Scientist: The target is the energy transducer TonB from Emticicia: MKKLFCILTMTMFSVTIAFAQKTDKSKPVFEQVDQTPEYPGGMPAMFEFIGKNLKYPKAARDKNVQGKVLIKLTIEEDGRISETAIMQSLGFGCDEEVTRVVKAMPKWVPGKKGNELVRASMVLPIMFALERKSSK

The starting nanobody, numbered sequentially along its chain, is: QWQLVESGGGLVQAGGSLRLSCTASGFTVSTYPNGWYRQTAGNEREWVAFIIWDDYTYYADSVKGRFTISRDNAKNTVYLQMNSLKPEDTAVYYCATHRWIGYRPISWGQGTPVTVSS

A model of the two together, with the target as the first chain:
Amino acid sequence: MKKLFCILTMTMFSVTIAFAQKTDKSKPVFEQVDQTPEYPGGMPAMFEFIGKNLKYPKAARDKNVQGKVLIKLTIEEDGRISETAIMQSLGFGCDEEVTRVVKAMPKWVPGKKGNELVRASMVLPIMFALERKSSK
Amino acid sequence: QWQLVESGGGLVQAGGSLRLSCTASGFTVSTYPNGWYRQTAGNEREWVAFIIWDDYTYYADSVKGRFTISRDNAKNTVYLQMNSLKPEDTAVYYCATHRWIGYRPISWGQGTPVTVSS
């Protein structure tokens, strides 16, 4: 009984050393891949996450600012979002809020080129719209 | 009052093409995001394609390069052009209209069945 316990602990320690990887920023970032990076659960799950977490900035709401922000993400081989860039601005705090929400996302399923996991980028449109309450 | 009606499904041989239509009444499709979903017996609905404005289209990897979502605003209709069909594409296809906030589906069609034979 006690001999098996010692063997199991030694085996666990050995396994944890093998998975350490560093991001190599010198590797190319692909815009076109064979398998596109995917939010866990797909695009509908991603949009649901955005809808639950996106807060309308007070400055934008007060001025009835509506529209889209385009944000480019770089998804690493391990699924982390390592870089973001605003490609089309809405202003009034909206760009910062989009960046905050995107950076709060869980790890993505990384892109593939052939059988290789690759660094990949994609552009997401995020909409700020003011909806009226339903009449109940 | 808001209705979506799918049409264009049917039986087709593998490698063939179908064009599905989803016509809206009671609202204007161009003012909302729209999507296509599909469902096989005993499974949850699977997302297929999504359109935000005429410029932003998204596809599940299983259909990318074969399916095209589009919209004809004059006809208040969303389309799914399905090319290079495979037996795995056999399903009931549903269109949906989504909320802007969260893009949650708020209206569904009744579905149009598609069967792809080998």
């Amino acid at each position: 009984m006690k001999k098996l316990f010692c063997i199991l602990t030694m085996t666990m320690f050995s396994v944890t050393i093998a998975f350490a990887q560093k991001t190599d920023k010198s590797k190319p970032v692909f815009e076109q891949v064979d398998q596109t990076p995917e939010y866990p659960g797909g695009m509908p799950a991603m949009f649901e996450f955005i809808g639950k977490n996106l807060k309308y900035p007070k400055a934008a709401r007060d001025k009835n600012v509506q529209g889209k922000v385009l944000i480019k993400l770089t998804i690493e081989e391990d699924g982390r979002i390592s870089e973001t860039a605003i490609m089309q601005s809405l202003g009034f705090g909206c760009d910062e809020e989009v960046t905050r929400v995107v950076k709060a996302m869980p790890k993505w399923v990384p892109g593939k080129k052939g059988n290789e996991l690759v660094r990949a980028s994609m552009v997401l449109p995020i909409m700020f719209a003011l909806e009226r309450k339903s009449s109940k | 009052q808001w209705q979506l009606v799918e049409s264009g499904g049917g039986l087709v041989q593998a490698g063939g093409s179908l064009r599905l239509s989803c016509t809206a009444s009671g609202f204007t499709v161009s003012t909302y995001p729209n999507g296509w979903y599909r469902q096989t017996a005993g499974n949850e609905r699977e997302w297929v394609a999504f359109i935000i404005w005429d410029d932003y289209t998204y596809y599940a990897d299983s259909v990318k390069g074969r399916f095209t979502i589009s919209r004809d605003n004059a006809k208040n209709t969303v389309y799914l052009q399905m090319n290079s069909l495979k037996p795995e594409d056999t399903a009931v296809y549903y269109c949906a209209t989504h909320r802007w906030i969260g893009y949650r589906p708020i209206s569904w069609g009744q579905g149009t069945p598609v069967t792809v034979s080998s």

Colleague: All the structures and binding outcomes we discuss are computed, not measured.

Scientist: In the binder's CDR3, I101 rests against target E131. Does the I101P variant show enhanced predicted affinity?

Colleague: No, it is comparable, so the starting design stays. Proline only grazes target G51 and L54, and binder W100 loses contact with target A129. The isoleucine side chain seems to contribute little.

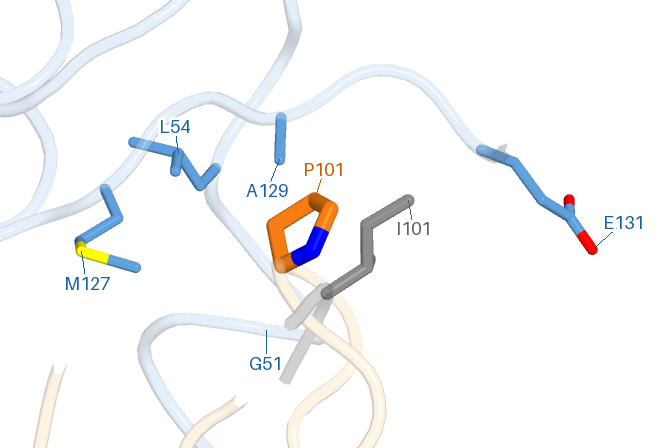
I101P near target G51, L54, M127, A129 and E131, with the old side chain gray, the new one orange and target residues blue. Here and below, any dashes link polar atoms that lie close in one sampled model; the description keeps to bonds found in a majority of the models.

Scientist: I101A changes that same neighbour of target E131, while Y103F alters a CDR3 ring lying against target F47. Does the pair undermine predicted binding?

Colleague: No, it improves it greatly, and both mutations are carried forward. The binder shifts, with F103 still on target F47. Binder A101 makes a backbone hydrogen bond to target E131, and the backbones of binder G102 and target G51 bond together. Binder W53 gains target G67, while binder Y56 leaves target L70. A smaller side chain and a ring without its hydroxyl may let the loop settle closer, though neither mutation can take the credit alone.

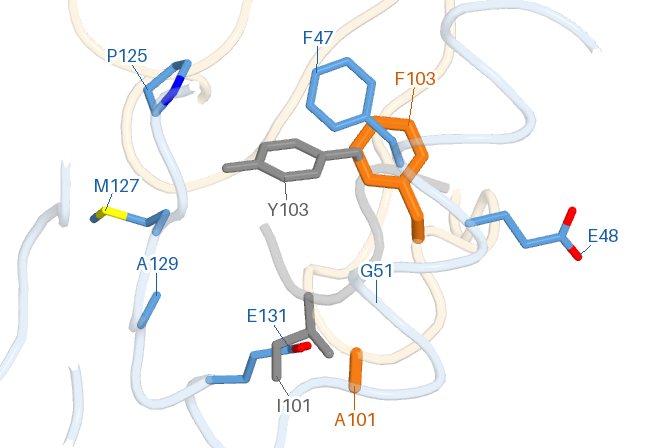
I101A and Y103F with target F47, G51, M127 and E131.

Scientist: Binder R99 forms a salt bridge with target E131. Does R99G help, hurt or make no difference?

Colleague: It hurts predicted binding. Glycine hardly reaches target E131, and the missing charge pair probably explains the decline.

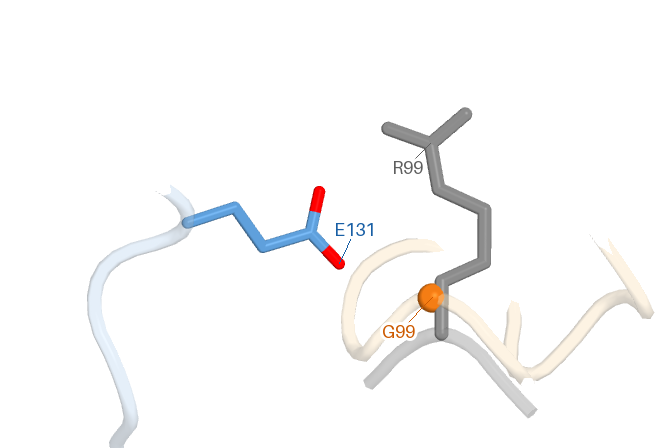
R99G beside target E131.

Scientist: In CDR2, Y58 lies against target M43 and F47. Does Y58N favour or disfavour binding?

Colleague: It strongly disfavours it in the prediction. Asparagine keeps only target M43. New contacts appear, including a salt bridge from binder D55 to target K68, but apparently cannot replace a ring covering hydrophobic surface.

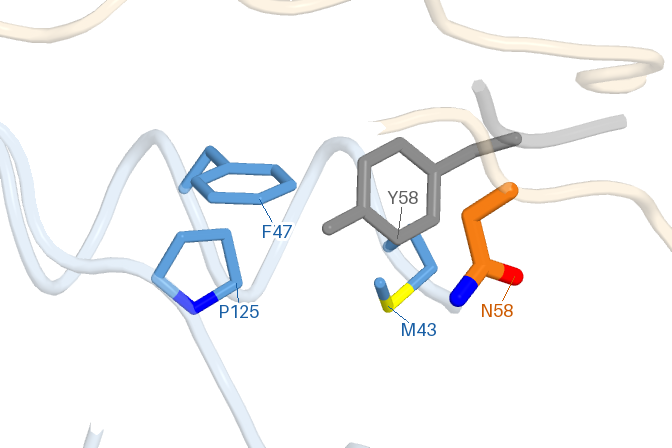
Y58N with target M43, F47 and P125.

Scientist: R99N replaces the salt bridge partner of target E131, and G102Y the glycine bonded to target G51. Is affinity enhanced over the best design so far?

Colleague: No, predicted affinity is greatly diminished. Binder N99 only brushes target E131, and binder Y102 skims target E48, G51 and K52. The salt bridge and backbone bond are gone, the latter perhaps because such a close approach needs glycine.

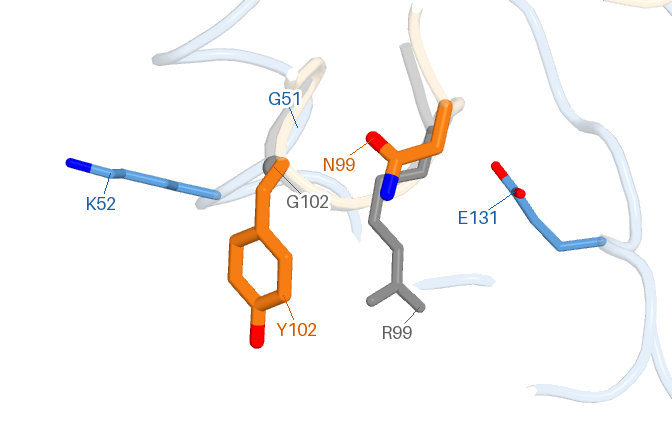
R99N and G102Y with target G51, K52 and E131.

Scientist: Do R99H and G102H, at those same contacts with target E131 and G51, undermine the interface?

Colleague: Yes, modelled binding is far weaker. Binder H99 touches target E131 and binder H102 meets target K52, but binder W100 and A101 lose their backbone bonds to E131. The histidines probably disturb how the loop sits.

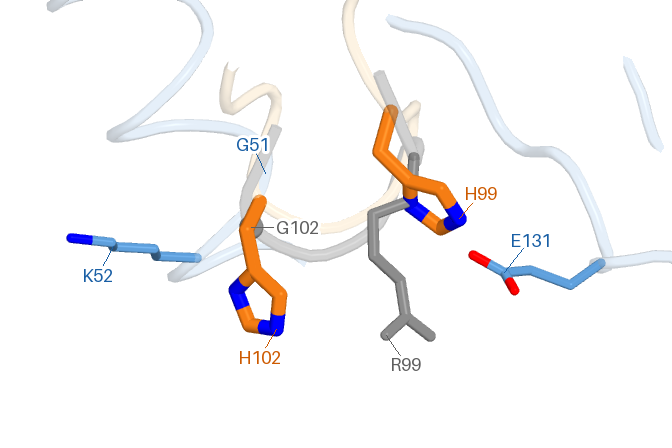
R99H and G102H with target G51, K52 and E131.

Scientist: Binder A101 bonds to target E131, and binder F103 contacts target F47. How do you rate A101Y with F103P?

Colleague: It hurts badly in the prediction. The binder moves, with Y101 reaching target F47, I50, G51, L54 and M127, and proline meeting target E48. However, binder W100 lets go of target E131, and binder Y58 of target F47. The new packing seems a poor trade for those anchors.

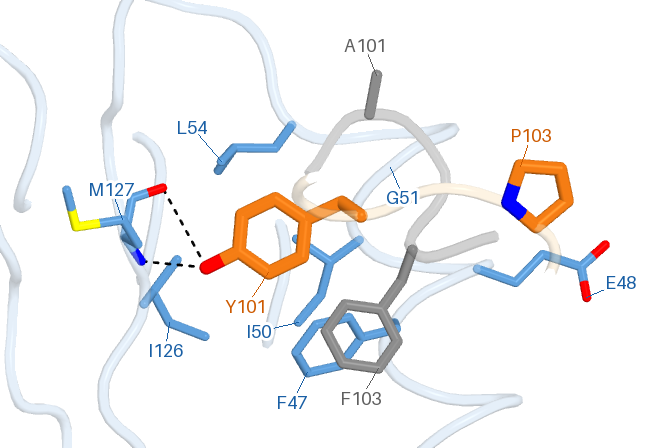
A101Y and F103P near target F47, E48, L54 and M127, with the old binder laid onto the new pose.

Scientist: In CDR2, F50 touches target P44 and F47, and Y56 touches target P125. Do F50G and Y56W favour binding?

Colleague: They are predicted to disfavour it heavily, and the binder cannot be placed reliably. Removing the ring at position 50 may leave a hydrophobic gap, but the larger tryptophan could also matter.

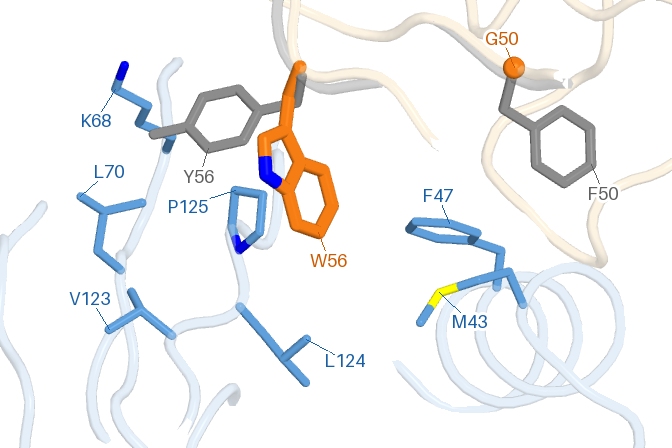
F50G and Y56W laid onto the earlier design's pose, near target M43, F47, L70 and P125.

Scientist: Y58N and F103W change two rings on target F47, the first also touching target M43. Is expected affinity enhanced?

Colleague: No, it is much diminished, with no dependable binding geometry. Y58N is already damaging alone, so this says little about tryptophan.

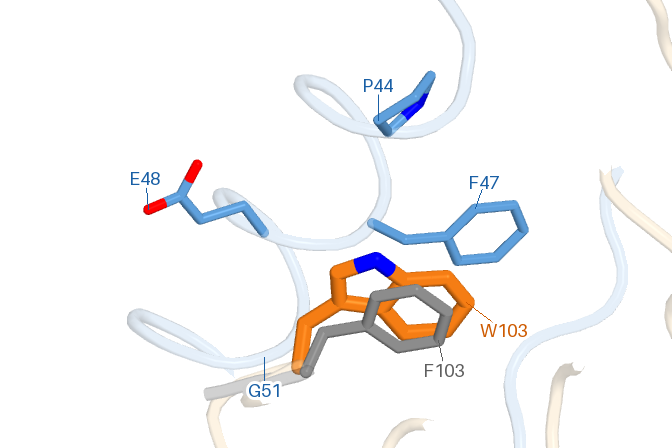
F103W with target P44, F47, E48 and G51.

Scientist: F50P replaces the ring on target P44 and F47, and G102L the glycine bonded to target G51. Do they undermine the best design so far?

Colleague: Yes, predicted binding falls sharply, and the contacts are uncertain. Proline may distort the binder's strand, and leucine may crowd the target's helix.

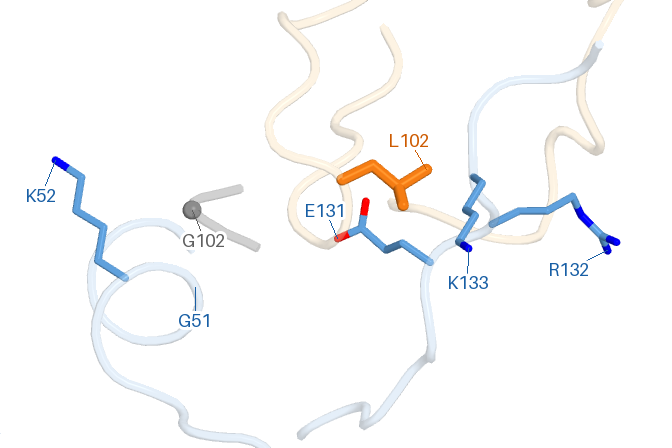
G102L laid onto the earlier design's pose, near target G51, K52 and E131.

Scientist: Binder Y56 sits on target P125, and binder F103 on target F47. Is Y56E with F103L helpful, harmful or neutral?

Colleague: Very harmful to computed binding, and no trustworthy arrangement emerges. Both mutations remove rings, whose broad faces plausibly suit these nonpolar partners.

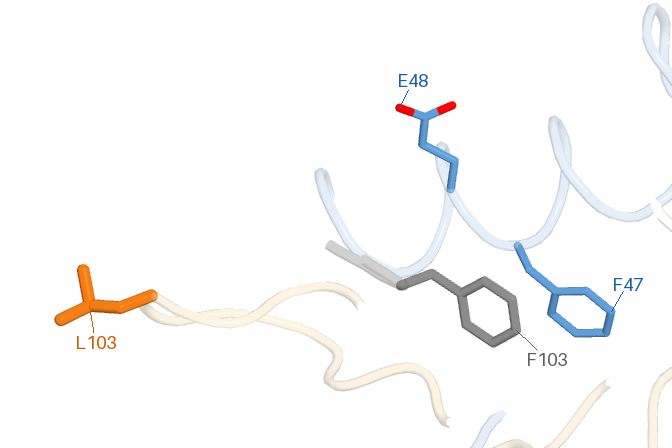
F103L laid onto the earlier design's pose, beside target F47 and E48.

Scientist: Binder I52 also touches target F47. What does I52T do to binding, together with Y56R at the contact with target P125?

Colleague: The prediction strongly disfavours the pair and leaves the binder's position unresolved. Both mutations bring polar groups to nonpolar contacts, a likely cost.

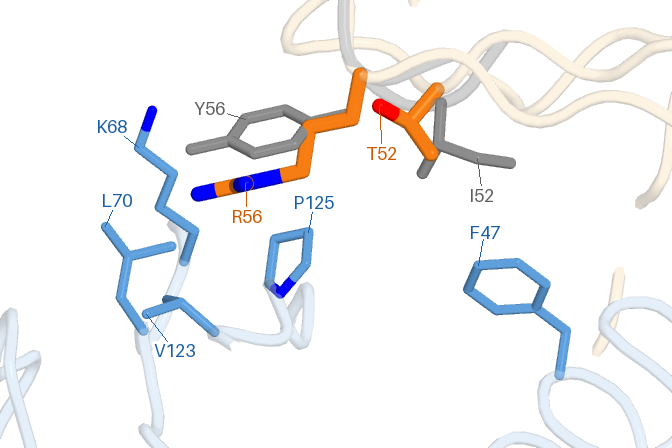
I52T and Y56R laid onto the earlier design's pose, near target F47, K68, L70 and P125.

Scientist: Y58F removes a hydroxyl from the ring on target M43 and F47, while F103Y restores one beside F47. Is affinity enhanced?

Colleague: No, predicted affinity drops steeply. The binder shifts, with Y103 staying on target F47 but F58 keeping only target M43. Binder A101 and G102 lose their backbone bonds. That fits the idea that a hydroxyl at 103 unsettles the loop, although Y58F may share the blame.

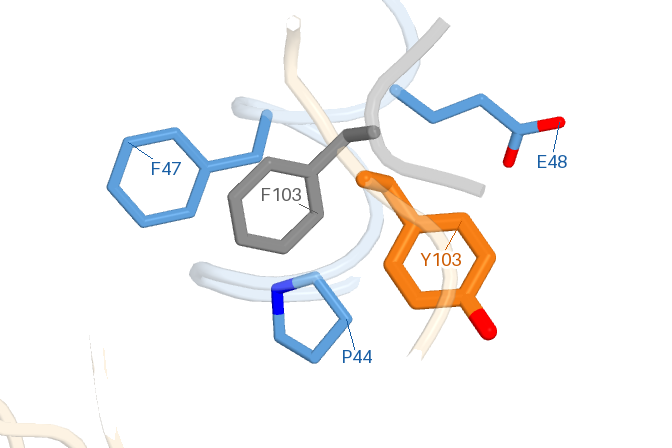
F103Y with target P44, F47 and E48.

Scientist: Does I52F alone, enlarging the isoleucine against target F47, undermine binding?

Colleague: Yes, severely in the prediction, with no reliable placement to show why. Perhaps a ring cannot fit among the binder's other aromatics there.

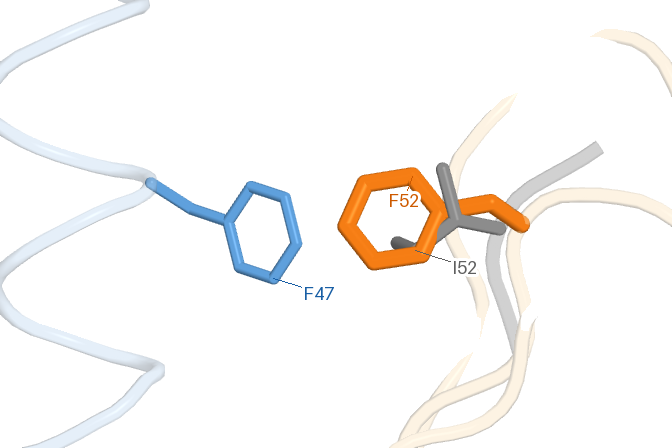
I52F laid onto the earlier design's pose, beside target F47.

Scientist: How do you rate Y58R with F103V, replacing the rings that cover target M43 and F47?

Colleague: They hurt predicted binding greatly. No convincing complex forms, so I can only infer that a charged chain and a short branched one cover this patch poorly.

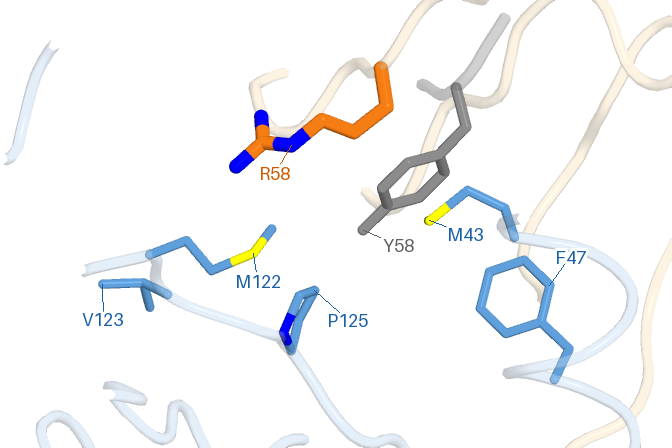
Y58R with target M43, F47 and P125.

Scientist: In CDR2, W53 lies against target G67 and M127. Does W53L favour or disfavour binding?

Colleague: It favours predicted binding, and the mutation is kept. Leucine holds target M127 and trades G67 for K68, while binder Y56 regains target L70. A smaller hydrophobic side chain may let CDR2 fit the target's strands more snugly.

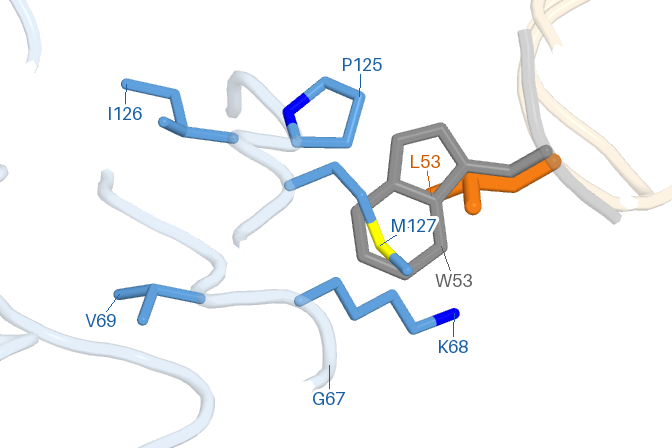
W53L with target G67, K68, P125 and M127.

Scientist: Which design is best overall?

Colleague: The one carrying W53L, I101A and Y103F, predicted with a confident interface to bind far better than the start: QWQLVESGGGLVQAGGSLRLSCTASGFTVSTYPNGWYRQTAGNEREWVAFIILDDYTYYADSVKGRFTISRDNAKNTVYLQMNSLKPEDTAVYYCATHRWAGFRPISWGQGTPVTVSS

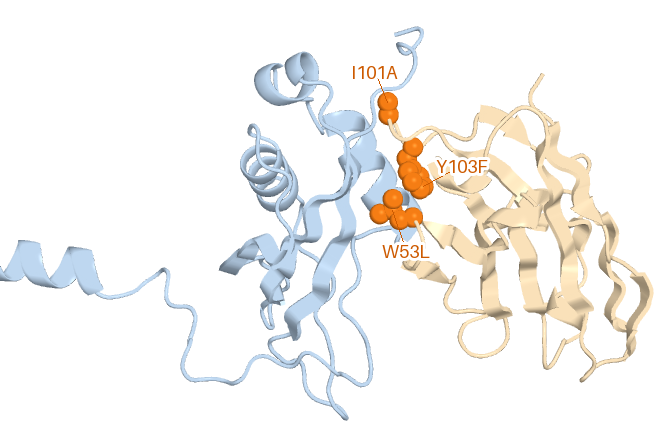
The final complex, with the target pale blue, the binder pale orange and side chains that differ from the start as orange spheres.

Scientist: So what does this target want from a binder?

Colleague: The predictions favour hydrophobic cover over the target's helical M43, P44 and F47, supplied by binder W47, F50, I52, Y58 and F103. Single mutations support tyrosine over asparagine at 58 and isoleucine over phenylalanine at 52. On the target's K68, L70, P125 and M127, they favour binder L53 alongside Y56.

In CDR3, they favour W100 against target M127, A129 and E131, followed by a small A101 and G102, with backbone bonds to target E131 and G51. Arginine does better than glycine at binder position 99, although its salt bridge is not among the final contacts. They argue against polar replacements on the hydrophobic patches and, on the evidence of paired mutations only, against bulk at 101 or 102 and loss of the rings at 50, 56 or 103.